Interviewer: A glutamate sits on a helix beside a hydrophobic patch on our target, a bacterial DUF1330 domain-containing protein. The binder is a nanobody.

Target: MAAYVMGRVTITDGSWVEDYIPKVQAQVESYGGRYLARNTEIEKLEGSDELPNVAVILEFPSLERAREWYHSAEYQPLLKARQAGSIGNLILLEGL

Starting binder: EVQLVESGGGLVQAGGSLRLSCVASGINVRLHLIAWYRQPPGNERDWVATIVKEKIFYADSVKGRFTVSRDNAKNTLYLQMNSLEPEDTATYYCWDFNYDIWGQGTLVTVSS

The predicted pose of the binder on its target:
Amino acid sequence: MAAYVMGRVTITDGSWVEDYIPKVQAQVESYGGRYLARNTEIEKLEGSDELPNVAVILEFPSLERAREWYHSAEYQPLLKARQAGSIGNLILLEGL
Amino acid sequence: EVQLVESGGGLVQAGGSLRLSCVASGINVRLHLIAWYRQPPGNERDWVATIVKEKIFYADSVKGRFTVSRDNAKNTLYLQMNSLEPEDTATYYCWDFNYDIWGQGTLVTVSS
């Protein structure tokens, strides 16, 4: 069963972004995943919360593989850079 | 086809000003995250500024001297550079986050 990481990210410092994107894509692929979406063109369909300036959806072959990537030693430096330069809300869920 | 083209670079004396342009094709500059980077001769590429929607962020080294603006009708971003110093000498690039594409760059040389 596939699993999905969904992120709402508001970039507050642009210095990390160019380096982050290709490295995370390569890591996600090495864990059997892929980007389904990465976009700044975000339409609010409903709700009062402020929109992020970036939205992402990652697909992984399982919850286990998604957790392994997210907690991997190789992701941690990139995760720290993102957290230092953005306000993020990331969730993980299993698909049907 | 998505393309970014920088222009406006040149030779300027320390303390001077230049305005760089980044003309975009195949994207809407109003809706994309676009950034300015620079690569000094013989050095790594450094982040300069980012614009996304109404928010603009600057590297500490350029705050107060550089200003990003956007002309949606011309689908163009600008980098106004004031109080230029020799350390600002670099090739300046614009970068589109959504497509992960770079322009060809425009050279800025600041003489003392």

How do they meet?

Designer: Binder Y37, W95 and W102 surround that glutamate, target E18, while CDR3 reaches target V17, I21 and T40. All structures and outcomes here are computed, not measured. Numbering is sequential along each chain, not by an antibody scheme.

Interviewer: Does the mutant with L33->R in CDR1 and V52->T and K53->P in CDR2 improve binding?

Designer: No, predicted binding regresses. R33 trades contact with target I11 for hydrogen bonds and a salt bridge to target E18, but the pose shifts and neither changed CDR2 residue holds the target. The starting design stays.

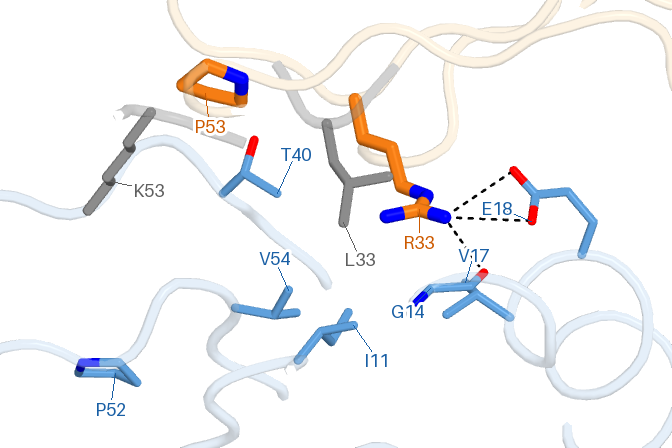
L33->R and K53->P near target I11, E18 and T40, with old side chains gray, new ones orange and target residues blue. Dashes in these pictures mark polar contacts in a single prediction; the discussion ignores those that don't recur across predictions.

Interviewer: Before I order F97->M in CDR3, does it hurt binding?

Designer: No, it is predicted to help greatly, and it is kept. Methionine still touches target V17, I21 and V54 but leaves R38 and T40, while binder N98 gains a backbone hydrogen bond to target R38. A flexible chain probably fits this patch better than a rigid ring.

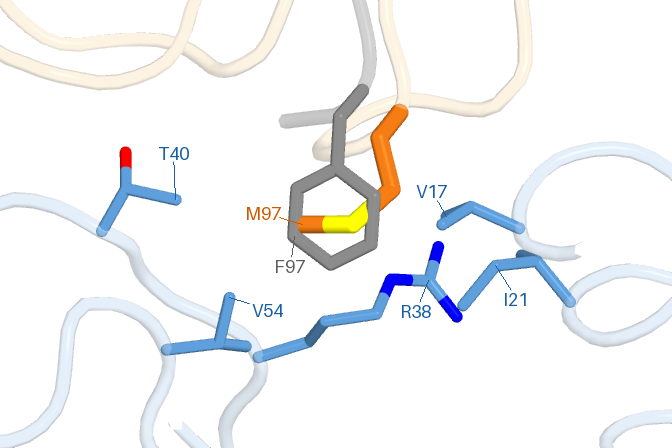
F97->M among target V17, I21 and V54.

Interviewer: Which way does binding move with L31->Y, K53->Q and F57->L?

Designer: Neither way in the prediction, so none is kept. Positions 31 and 57 retain their partners. Q53 adds hydrogen bonds to the target backbone at T40 and P52, perhaps offset by binder N98 losing its bond to target T40.

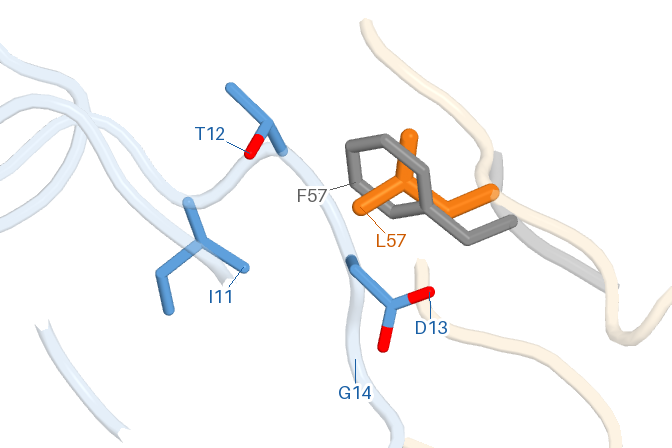
F57->L beside target I11, T12 and D13.

Interviewer: Would K53->Q with D100->E be preferred over the best design so far?

Designer: Yes, it is expected to bind better, and both carry forward. In CDR3, D100 sits near the like charge of target E18, whereas the longer glutamate reaches target R38 for a salt bridge. Q53 bonds to the backbone of target T40. Either change could be responsible.

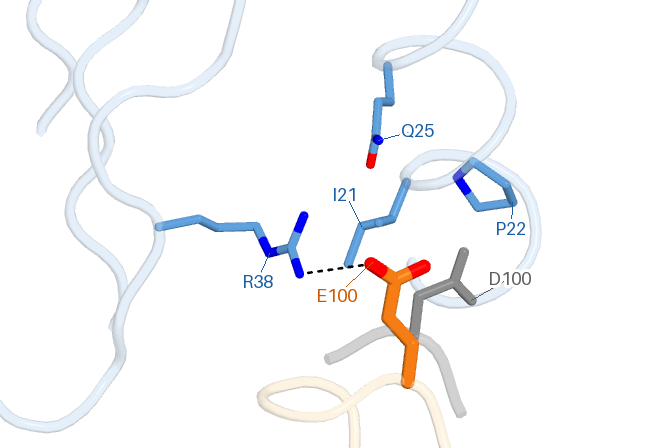
D100->E near target I21 and R38.

Interviewer: Do V29->I, K55->T and E100->Y represent an improvement?

Designer: Yes, a predicted improvement, and all are kept. Y100 gives up the salt bridge to lie against target E18, I21 and P22, hydrogen bonding to that glutamate. I29 and T55 make no lasting contact, so tyrosine is the likeliest contributor, though it isn't tested alone.

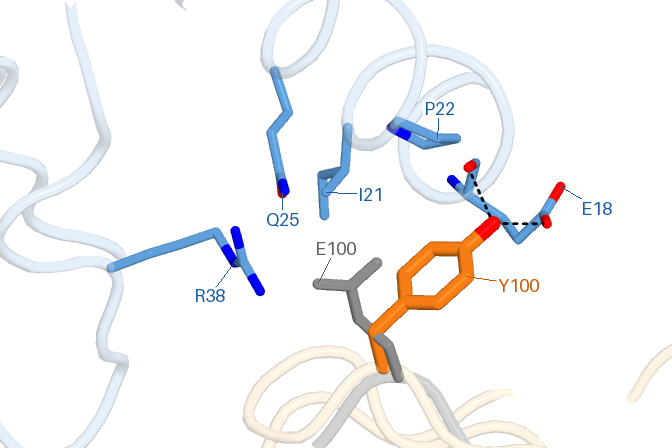
E100->Y near target E18, I21 and P22.

Interviewer: Would Q53->K with N98->L hurt?

Designer: Yes, modelled binding suffers. Leucine cannot make asparagine's side-chain hydrogen bonds to target N39 and T40, and lysine bonds to the target backbone at P52 instead of T40. A weaker hold on that loop may explain it.

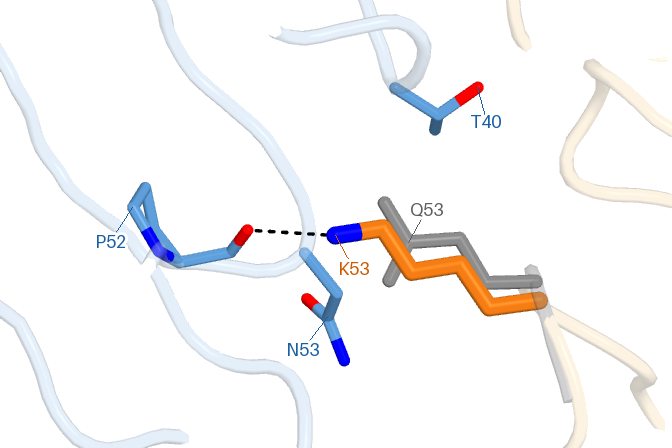
Q53->K near target T40, P52 and N53.

Interviewer: What is the direction for T50->I with N98->D?

Designer: Sharply downward in the prediction, with no reliable pose to interpret. In the best design so far, T50 rests on target G14 and N98 bonds to target N39 and T40. Added bulk or charge could disturb either spot.

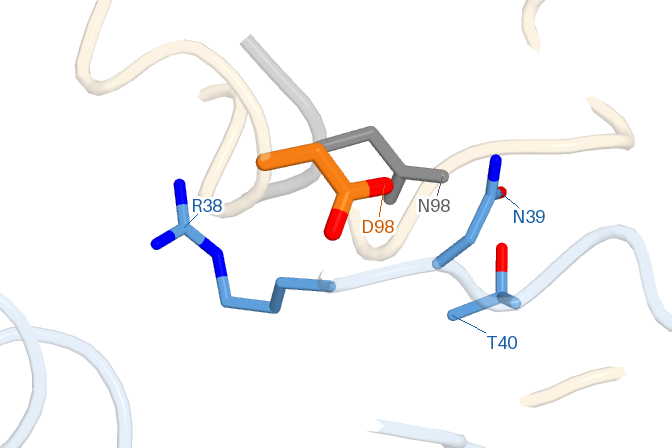
N98->D, overlaid on the earlier design's pose, near target R38, N39 and T40.

Interviewer: Is Q53->S with W95->V preferable?

Designer: No, the best design so far is predicted to bind far better. The mutant's placement is uncertain. Smaller side chains plausibly sacrifice Q53's reach to target T40 and W95's cover of target V17, E18 and I21.

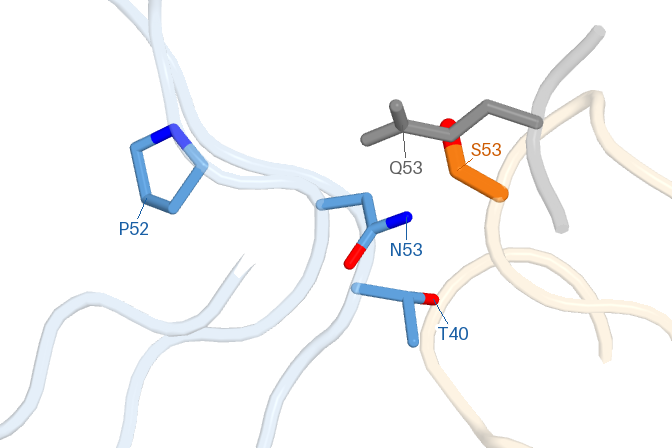
Q53->S near target T40, P52 and N53.

Interviewer: Do L31->H, V52->I and F57->L improve things?

Designer: No, computed binding is neither better nor worse, so they are left out. Each keeps its target partners: T40 and E41 for H31, T40 and N53 for I52, and I11 through D13 for L57. Some packing elsewhere slips, but these positions seem tolerant.

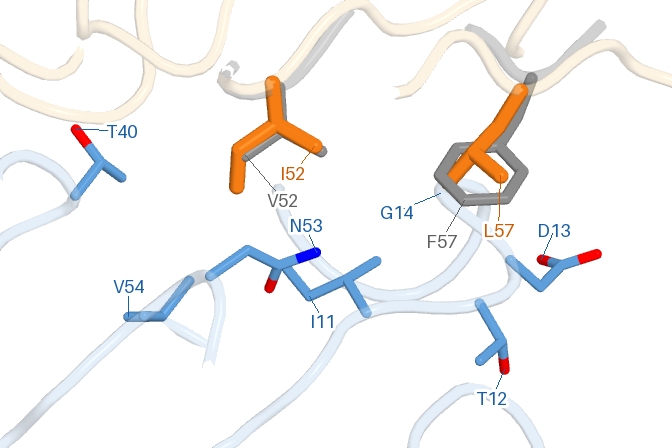
F57->L and V52->I near target I11, T12, T40 and N53.

Interviewer: Before N98->D alone goes on the order sheet, does it hurt?

Designer: Yes, predicted binding suffers. Aspartate bonds to target T40 but no longer to N39. Its side chain cannot donate a hydrogen bond and brings negative charge toward target E41, so the neutral amide probably suits this loop better.

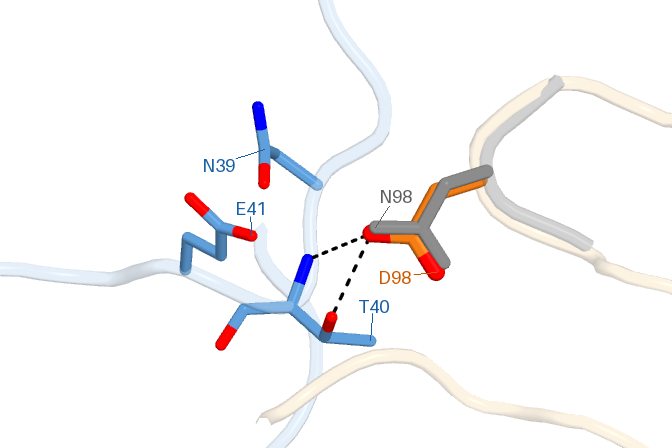
N98->D beside target N39, T40 and E41.

Interviewer: Where do Q53->K, W95->M and N98->L take binding?

Designer: Steeply down, as modelled, leaving no trustworthy arrangement. The changes at 53 and 98 are already unfavorable together, and removing tryptophan's broad ring from the target helix appears to deepen the loss.

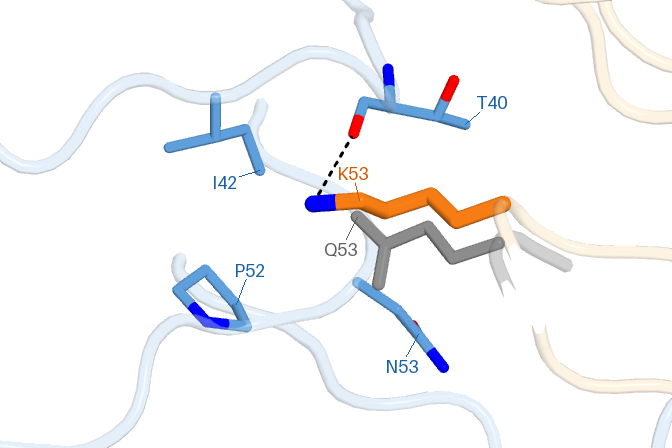
Q53->K near target T40, I42, P52 and N53.

Interviewer: Would you prefer L33->I, F57->H and Y100->W?

Designer: No, the best design so far is expected to bind far better. Tryptophan lacks the hydroxyl Y100 can offer target E18, and histidine is more polar against target I11. Without a dependable pose, though, the cause stays open.

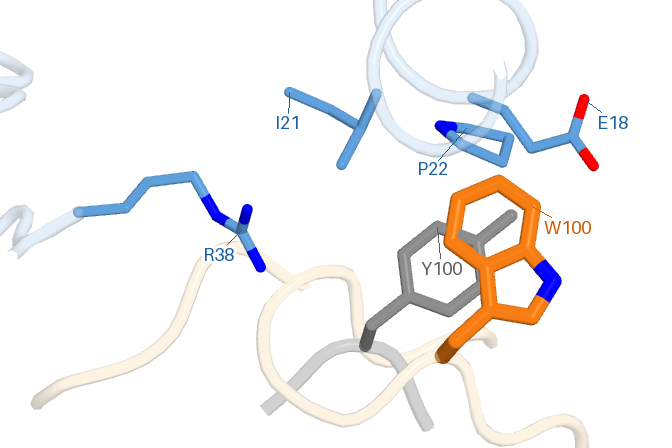
Y100->W near target E18, I21 and P22.

Interviewer: Is L31->Q with N98->Y an improvement?

Designer: No, a predicted regression. Q31 keeps its backbone bond to target T40 but stops touching E41. Y98 leans on target N39 without asparagine's hydrogen bonds, again suggesting that packing cannot replace them.

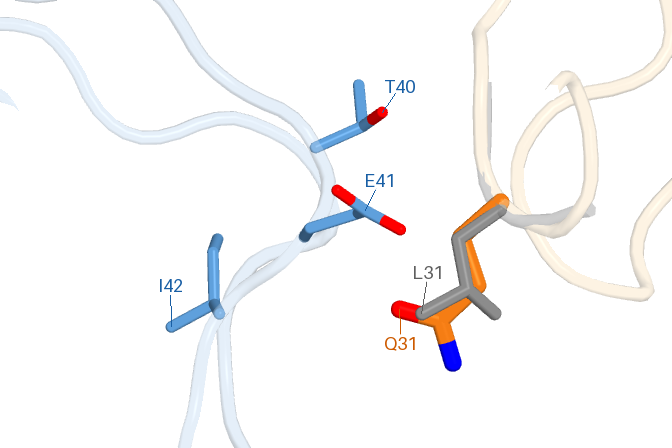
L31->Q beside target T40, E41 and I42.

Interviewer: Is there any harm in Q53->R with F57->Y?

Designer: Yes, computed binding suffers. The pair adds hydrogen bonds to the target backbone at P52 and I11, while position 57 loses target D13 and binder T50 loses target G14. These contacts don't clearly explain the decline.

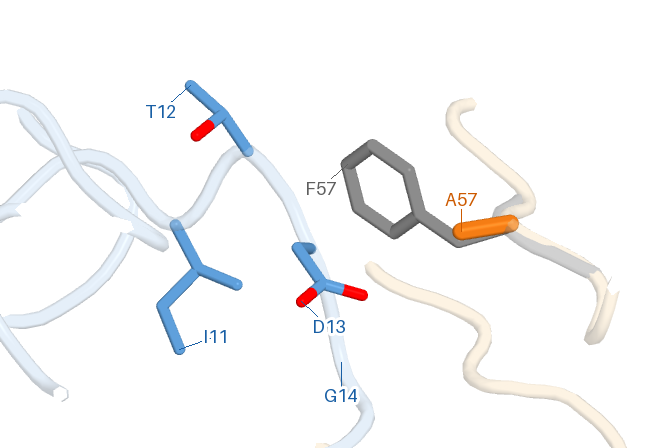
F57->A.

Interviewer: Which way does it go?

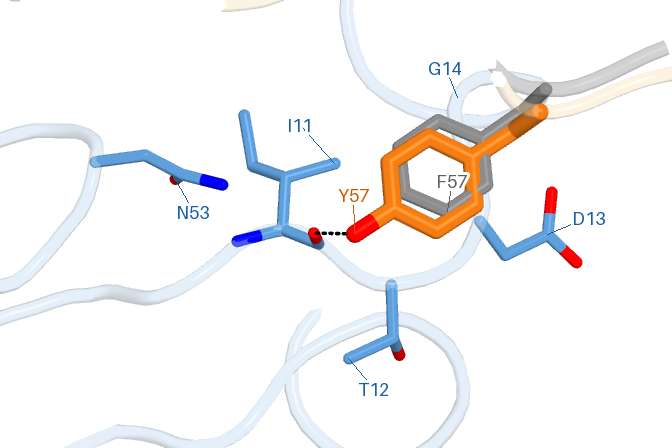

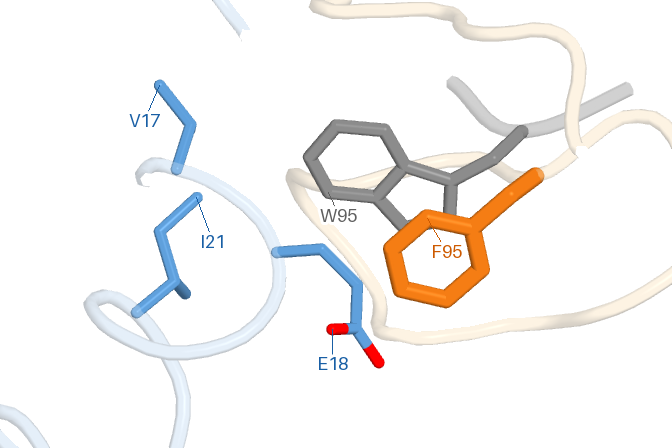

EVQLVESGGGLVQAGGSLRLSCVASGINIRLHLIAWYRQPPGNERDWVATIVQETIFYADSVKGRFTVSRDNAKNTLYLQMNSLEPEDTATYYCWDMNYYIWGQGTLVTVSS

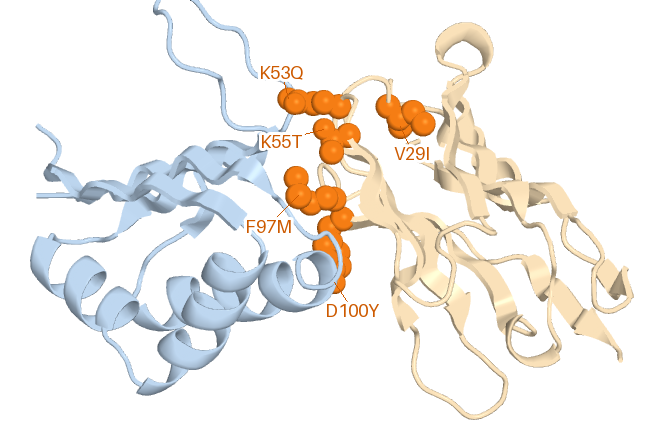